# Reading a nanobody interface with lysozyme

Target, lysozyme: MFRASLPGVKLTQGEYDLYMDFTYQFGITNWRSSSMRRNLLNGEYLQACNALPAWRKQAGRDCSLPQNWGPKGCKGVWTRQLERQAKCLAEQG

Starting binder, a nanobody (VHH): DVQLVESGGGLVQAGGSLRLSCAASGFTFSDYNMYWGRQAPGKGREWVSFISADGGITAYASSVKGRFTISRDNAKNTLYLQMNNLKPEDTALYYCAKNDYSDPNGRLSWGQGTQVTVSS

Modelled complex:
Amino acid sequence: MFRASLPGVKLTQGEYDLYMDFTYQFGITNWRSSSMRRNLLNGEYLQACNALPAWRKQAGRDCSLPQNWGPKGCKGVWTRQLERQAKCLAEQG
Amino acid sequence: DVQLVESGGGLVQAGGSLRLSCAASGFTFSDYNMYWGRQAPGKGREWVSFISADGGITAYASSVKGRFTISRDNAKNTLYLQMNNLKPEDTALYYCAKNDYSDPNGRLSWGQGTQVTVSS
């Protein structure tokens, strides 16, 4: 499913792992509609990295906002997206 | 209304150091991830470094890792790039940038740049 969504796109192992991890968390439907996938198909690998923080919601809550942090909050969703972005950017150089 | 103004560039000998600054205004600086990029003559713009809004997560292009350090001072609305052990291939116009969260493609807003020239 994931590999079939990126025909002709070459990824490093690090890129493959971070986008698979995204897909596992956010689902294949969201991956297929994402601008990360669209940018990769167009050869825009750096722009794909920069699109990752747009995916910051859980159950309708914006996890980048401190009011949604705390014991039952979703700061982890935001933190993981920033880590995916940082790993993504590191693979571009 | 958003302004990113880079400074601190100049001419430096290979092996030398420079510290770049980016003064930010027109937005709440502490809410935004920030970037440094550069453009050498005749080349496209390339990514150099990234720092998250709270400063807790950083990343570097492989060509600068271990030599460049990104930092930010959210109280002063200023982004920094400490550049050590500079090489002639680091010669470029250096830009800071911020995320634009209203753009689902993750487009960045860029400053005007500051020139760094490394002589051999």

The site is mostly helical. The starting nanobody lays W47, F50, I57 and A59 across a largely nonpolar patch that includes lysozyme L46, L82, A86 and L89, while its CDR3 loop reaches target S35, Q47, N50, P53 and W78. Residues are numbered sequentially along each chain, without an antibody numbering scheme.

All structures and binding effects here come from computation, not experiment. Each round makes a mutation in the incumbent, the best nanobody so far, and compares the result with it.

## Round 1: G106N

Problem: G106 in CDR3 lightly brushes target Q47, N50 and A51. What does G106N do?

Solution: Predicted affinity is far lower, and the starting design stays. The variant cannot be placed reliably on the target. Asparagine may fit poorly where glycine needs no room for a side chain.

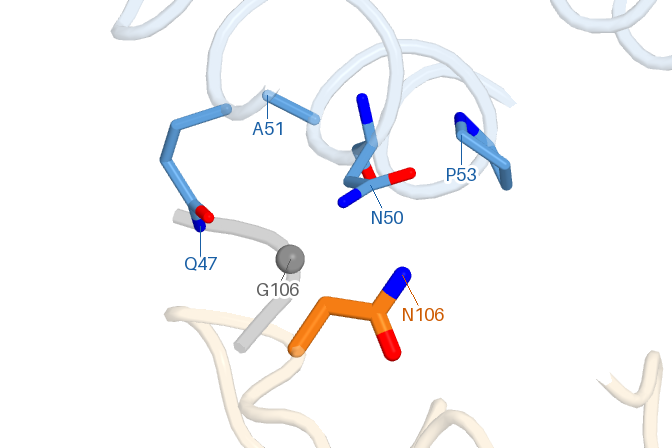
G106N laid onto the incumbent's pose near target Q47, N50, A51 and P53, with the old residue gray, the new one orange and target residues blue. Throughout, dashed lines are the polar contacts of just the one model drawn; some don't hold up in repeat predictions, and the text doesn't count them.

## Round 2: Y35T

Problem: Y35 in CDR1 hydrogen-bonds to target Q85. How does Y35T fare?

Solution: Predicted affinity is about the same, so Y35 stays. The shorter threonine makes no lasting contact with lysozyme, which suggests that the tyrosine's bond adds little in this design.

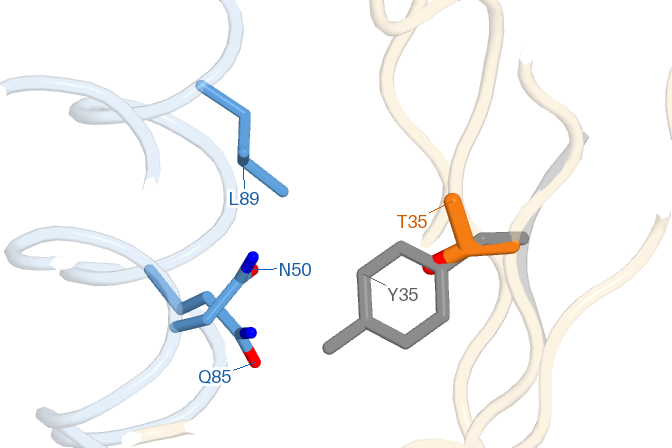
Y35T beside target N50, Q85 and L89.

## Round 3: N105T

Problem: The backbone of N105 in CDR3 hydrogen-bonds to target Q47. What follows from N105T?

Solution: Predicted affinity hardly moves, and the incumbent stands. T105 keeps the bond, plausibly because a backbone contact needs no particular side chain. Binder N33 also settles against target L82, without evident benefit.

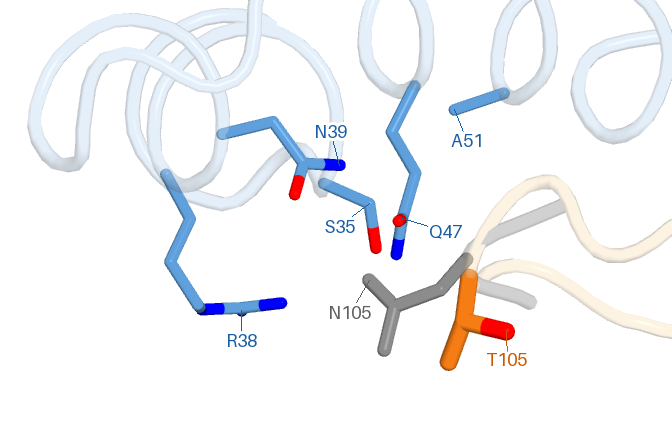
N105T with target S35, R38, N39, Q47 and A51.

## Round 4: G106T

Problem: Binder G106 makes only glancing contact with target Q47, N50 and A51. What is the effect of G106T?

Solution: There is no clear change in predicted affinity, and glycine stays. T106 rests against target N50, while the backbone bond from binder N105 to target Q47 disappears. The gain and loss may cancel. The position evidently can hold a side chain, so the result with asparagine may reflect its particular shape or polarity.

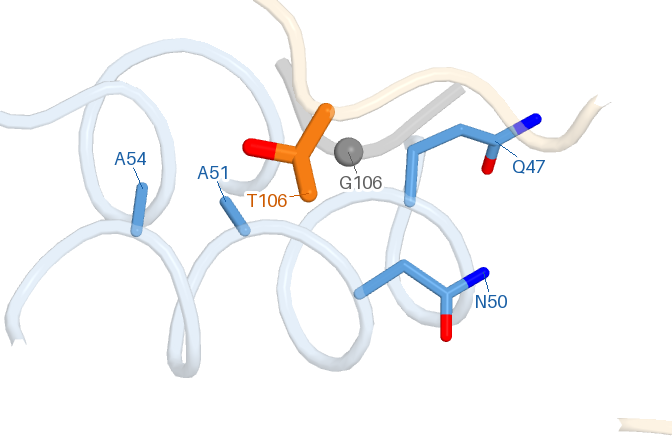
G106T near target Q47, N50, A51 and A54.

## Round 5: I57R

Problem: I57 in CDR2 lies against target L82. What happens when I57R introduces a positive charge?

Solution: Predicted affinity stays level, and the mutation is not kept. R57 lies along target E83 and forms a salt bridge with it, and binder N105 gains a hydrogen bond to target R38. Salt bridges compete with water, so this one may merely offset the lost nonpolar contact.

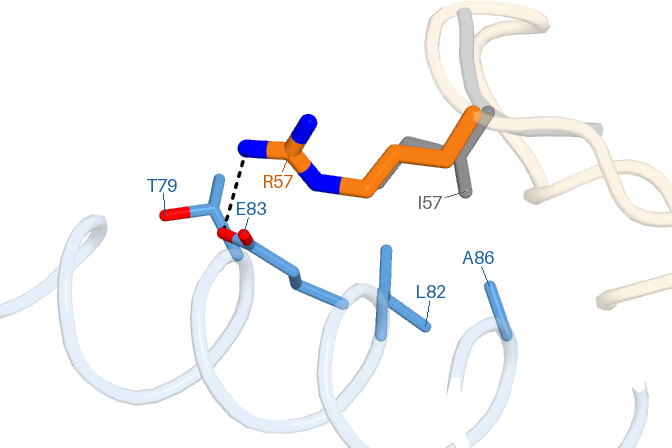
I57R with target T79, L82, E83 and A86.

## Round 6: N33Y

Problem: N33 in CDR1 just grazes target L82 and Q85. How does N33Y compare?

Solution: The variant has lower predicted affinity and is dropped. Y33 presses against both target residues, and binder W47 gains contact with target Q92. These added contacts do not explain the decline, though the ring's bulk may carry a cost.

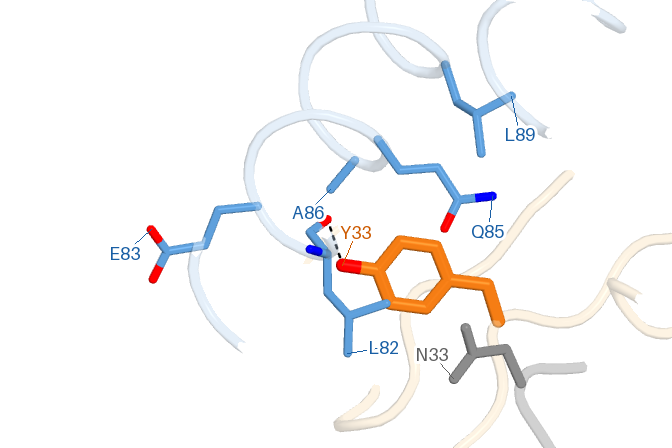
N33Y beside target L82, E83, Q85, A86 and L89.

## Round 7: P104L

Problem: P104 in CDR3 hydrogen-bonds through its backbone to target S35. What does P104L do?

Solution: Predicted affinity is essentially unchanged, and proline stays. Leucine makes the same bond, suggesting that the placement of the main chain matters more here than the proline ring.

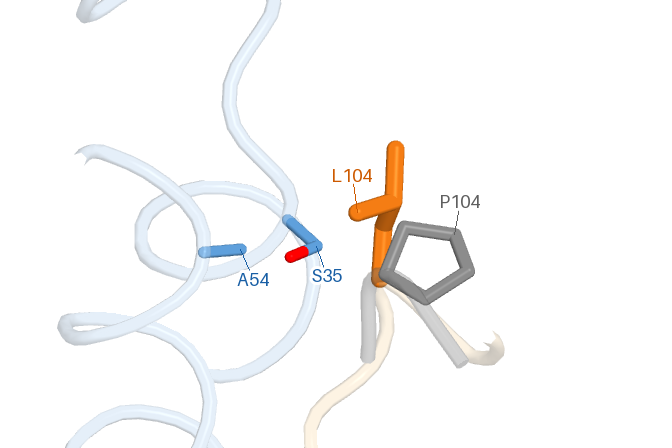
P104L with target S35 and A54.

## Round 8: A59M

Problem: A59 in CDR2 sits against target A86. What comes of A59M?

Solution: Predicted affinity is lower, so alanine stays. No dependable bound arrangement emerges. Two alanines in contact imply a close approach, which probably leaves too little room for methionine.

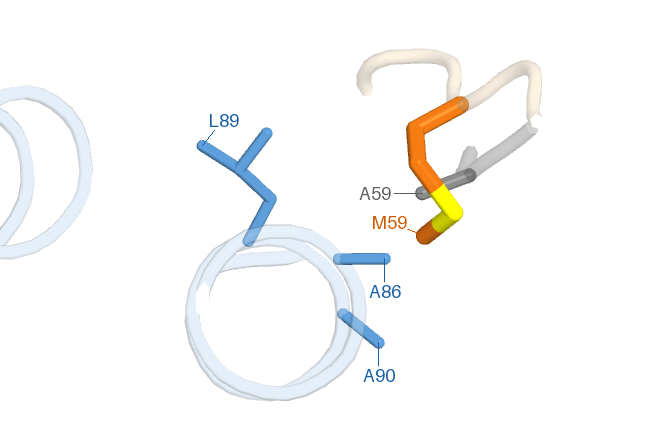
A59M near target A86, L89 and A90.

## Round 9: F50D

Problem: The ring of F50 in CDR2 rests on target Q85 and L89. How does F50D fare?

Solution: Predicted affinity is far lower, and the incumbent holds. The variant's position on lysozyme is uncertain. Aspartate removes a broad nonpolar surface and would put a charge beside a target leucine, both likely to be costly.

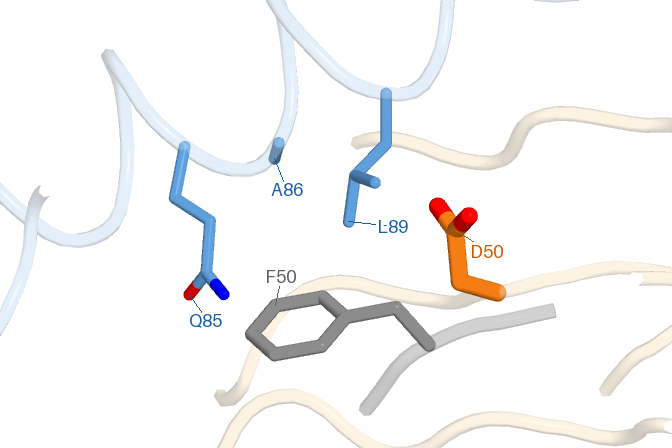
F50D with target Q85, A86 and L89.

## Round 10: F50Q

Problem: Binder F50 covers target Q85 and L89. What happens with the polar but uncharged replacement F50Q?

Solution: The result is a much lower predicted affinity, and F50 stays. Again there is no trustworthy pose. Charge alone therefore seems not to explain the aspartate result, and the missing ring is the likelier shared cause.

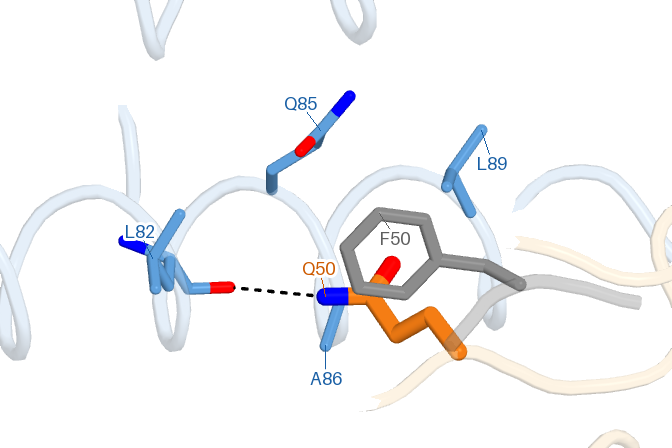
F50Q with target L82, Q85, A86 and L89.

## Round 11: N99Q

Problem: N99 in CDR3 has only slight contact with target P53. What does N99Q, which adds one methylene group, do?

Solution: Predicted affinity is higher, and this variant becomes the incumbent. Q99 hydrogen-bonds to the backbone of target N50 and to target Q85, so the added length probably brings its amide within reach of both. Binder I57 also gains contact with target E83, binder N105 trades its backbone bond to target Q47 for a hydrogen bond to target N39, and binder L108 loses contact with target N50.

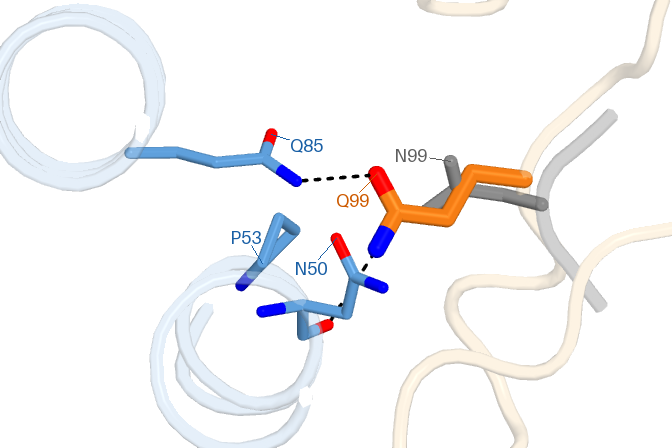
N99Q among target N50, P53 and Q85.

## Round 12: S52R

Problem: In the incumbent, now carrying N99Q, S52 of CDR2 skims target L82. What follows from S52R?

Solution: Predicted affinity drops sharply, and serine stays. The complex cannot be modelled with confidence. A long, charged side chain may be hard to accommodate next to the target's leucine.

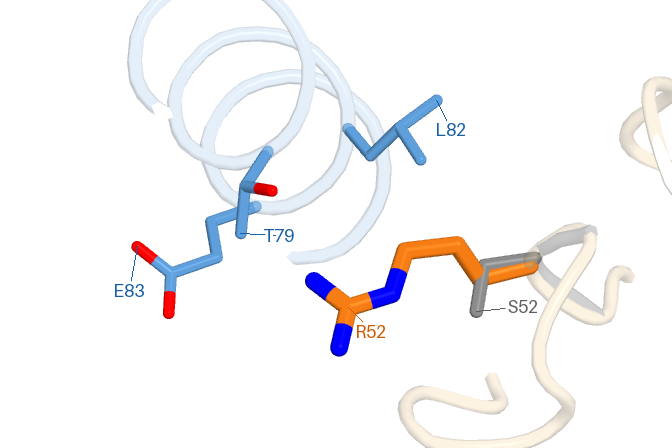
S52R laid onto the incumbent's pose near target T79, L82 and E83.

## Round 13: N33V

Problem: Binder N33 now hydrogen-bonds to target Q85. How does N33V compare?

Solution: With far lower predicted affinity, the variant is set aside. Valine's side chain cannot hydrogen-bond and only brushes target Q85 and L89. Binder F50, I57 and S62 lose their close contacts with target Q85, E83 and G93, respectively. Together with N33Y, this suggests that a small polar residue here helps seat the surrounding interface.

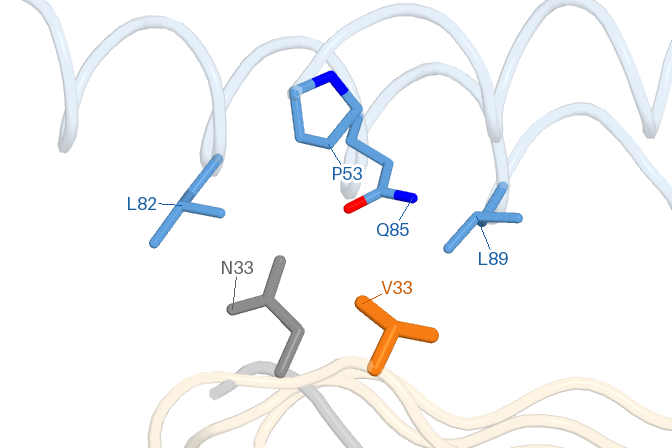
N33V with target P53, L82, Q85 and L89.

## Round 14: I57L

Problem: Binder I57 now touches target L82, E83 and A86. What is the effect of I57L, an exchange of isomers?

Solution: Predicted affinity is lower, so isoleucine stays. Of those partners, L57 keeps only A86. Binder Y101 stops pressing against target R56, and binder N105 exchanges its bond to target N39 for a backbone bond to target Q47. Leucine's different branching probably fits this helix less well, and it has no salt bridge to compensate as arginine may.

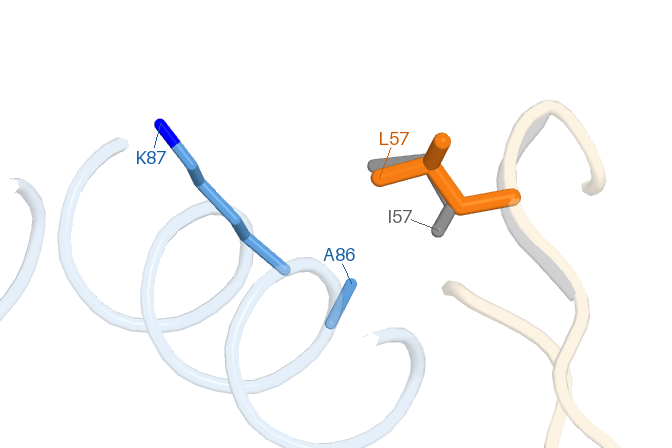
I57L near target A86 and K87, with the incumbent laid onto the variant's pose.

## Round 15: Y101T

Problem: Y101 in CDR3 lies against target P53, R56 and W78, and its backbone hydrogen-bonds to R56. What does Y101T do?

Solution: Predicted affinity is far higher, making N99Q+Y101T the incumbent. T101 retains the backbone bond and the contacts with target P53 and W78, and adds a side-chain hydrogen bond to target R56. Binder S62 also gains a main-chain bond with the backbone of target G93. Threonine's compact shape may preserve the useful packing while placing a hydroxyl where arginine can reach it.

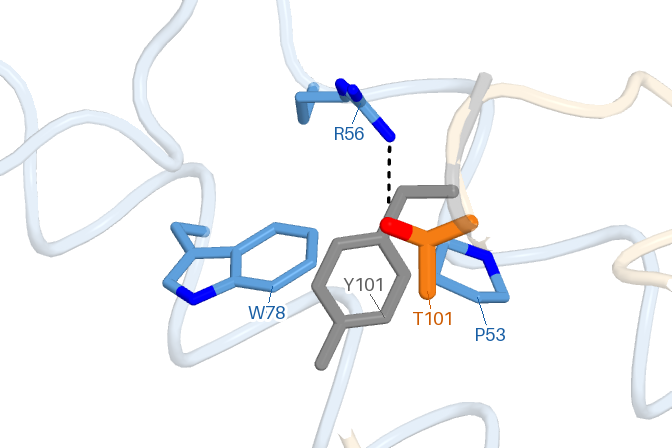
Y101T beside target P53, R56 and W78.

## Round 16: G106E

Problem: Binder G106 still only grazes target Q47, N50 and A51. How does G106E fare?

Solution: Predicted affinity is much lower, and glycine stays. E106 hydrogen-bonds to target S35 and lies against N50 and A51, but binder P104 and N105 lose their respective bonds to target S35 and N39. Glutamate appears to displace the loop's existing contacts, and partly burying its charge may add to the cost.

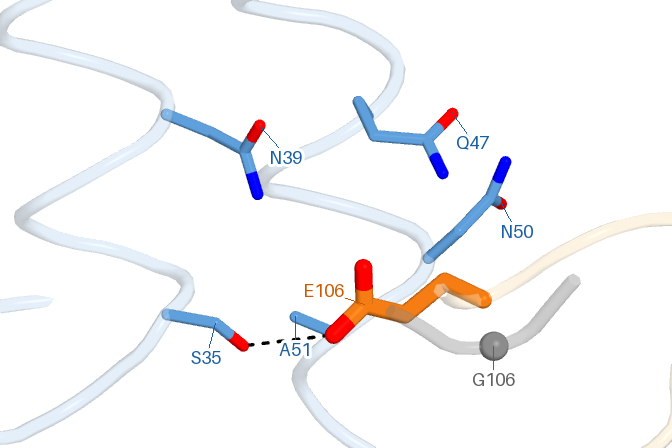
G106E with target S35, N39, Q47, N50 and A51.

## Round 17: F50S

Problem: Binder F50 still rests on target Q85 and L89. What comes of F50S?

Solution: Predicted affinity falls steeply, and the incumbent stands. Serine scarcely reaches target L89, and the nanobody moves. Binder D31 now meets target W69 and forms a salt bridge with target K75, and binder Y32 meets target W78. Meanwhile binder Y35, I57 and A59 lose contacts with target N50, L82 and A86, respectively. All three replacements point to the phenyl ring as an anchor.

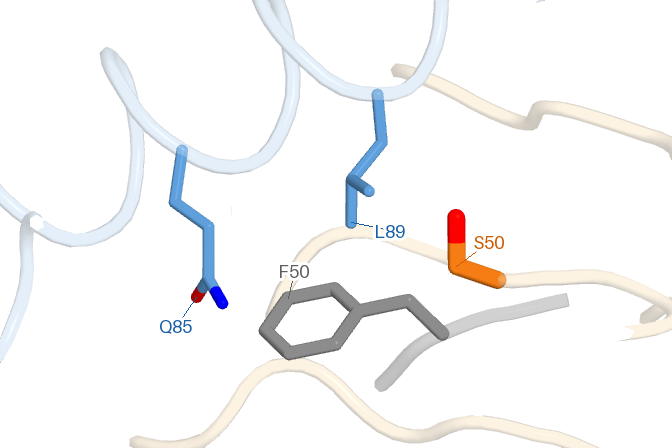
F50S beside target Q85 and L89.

## Round 18: Y35T

Problem: Binder Y35 now hydrogen-bonds to target N50 and Q85 and leans on L89. What does Y35T do in this incumbent?

Solution: Predicted affinity is lower, so tyrosine stays. T35 has no consistent partner, and the main-chain bond between binder S62 and target G93 is lost. The same mutation is neutral in round 2, probably because Y35 does less there. A mutation's effect depends on the design around it.

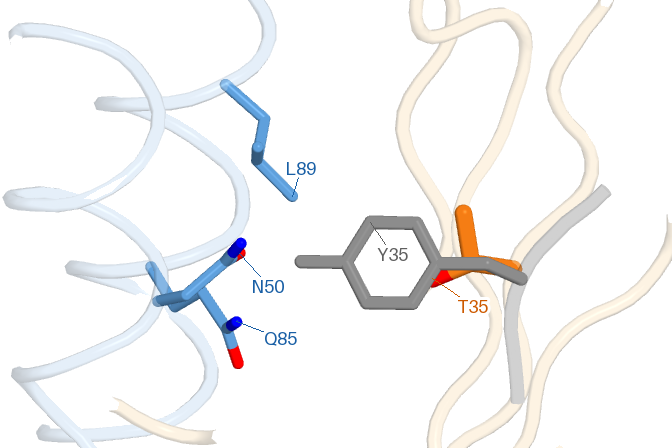
Y35T with target N50, Q85 and L89.

## Round 19: N105L

Problem: Binder N105 hydrogen-bonds to target N39 and, through its backbone, to target Q47. What follows from N105L?

Solution: Leucine gives lower predicted affinity and is not kept. It makes only faint contact with target S35, N39, Q47, N50 and A51, and binder P104 loses its bond to target S35. Since threonine is tolerated in the starting design, a small polar residue may help hold this loop in place.

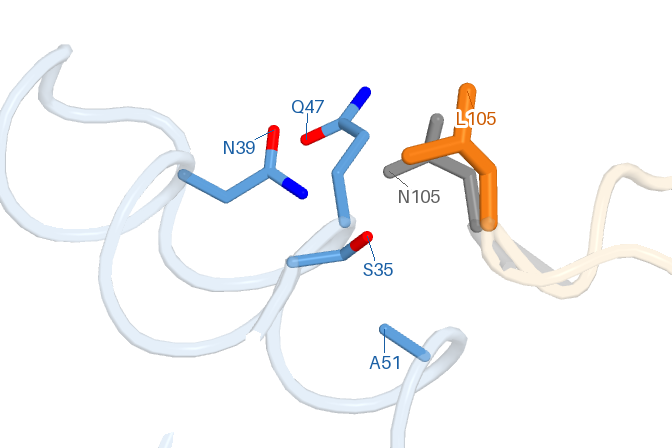
N105L near target S35, N39, Q47 and A51.

## The resulting design

The best design is N99Q+Y101T, with far higher predicted affinity than the start and a confidently modelled interface.

Final sequence: DVQLVESGGGLVQAGGSLRLSCAASGFTFSDYNMYWGRQAPGKGREWVSFISADGGITAYASSVKGRFTISRDNAKNTLYLQMNNLKPEDTALYYCAKQDTSDPNGRLSWGQGTQVTVSS

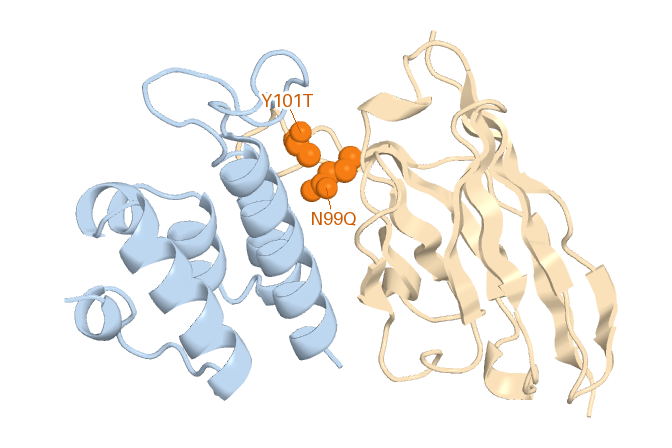
The whole final complex, with lysozyme pale blue, the nanobody pale orange and the side chains of N99Q+Y101T as orange spheres.

## What this target wants from a binder

The predictions favor nonpolar cover for target L46, L82, A86 and L89. On the binder, that means an aromatic F50, a β-branched I57 and a small A59, alongside the untested W47.

Beside this patch, they favor polar groups with suitable reach. Binder Y35 and Q99 each link target N50 and Q85, and asparagine is preferred at binder position 33. A compact T101 fits against target P53 and W78 while bonding to target R56. Binder S62, the backbone of P104 and a small polar residue at 105 supply further hydrogen bonds.

The predictions disfavor polar replacements for binder F50, bulky residues at 33, 52 or 59, valine at 33, leucine at 57 or 105, and asparagine or glutamate at 106. Shortening Y35 is also costly once it is fully engaged. New contacts alone do not ensure higher predicted affinity: the favored mutations add hydrogen bonds while leaving the nonpolar core in place.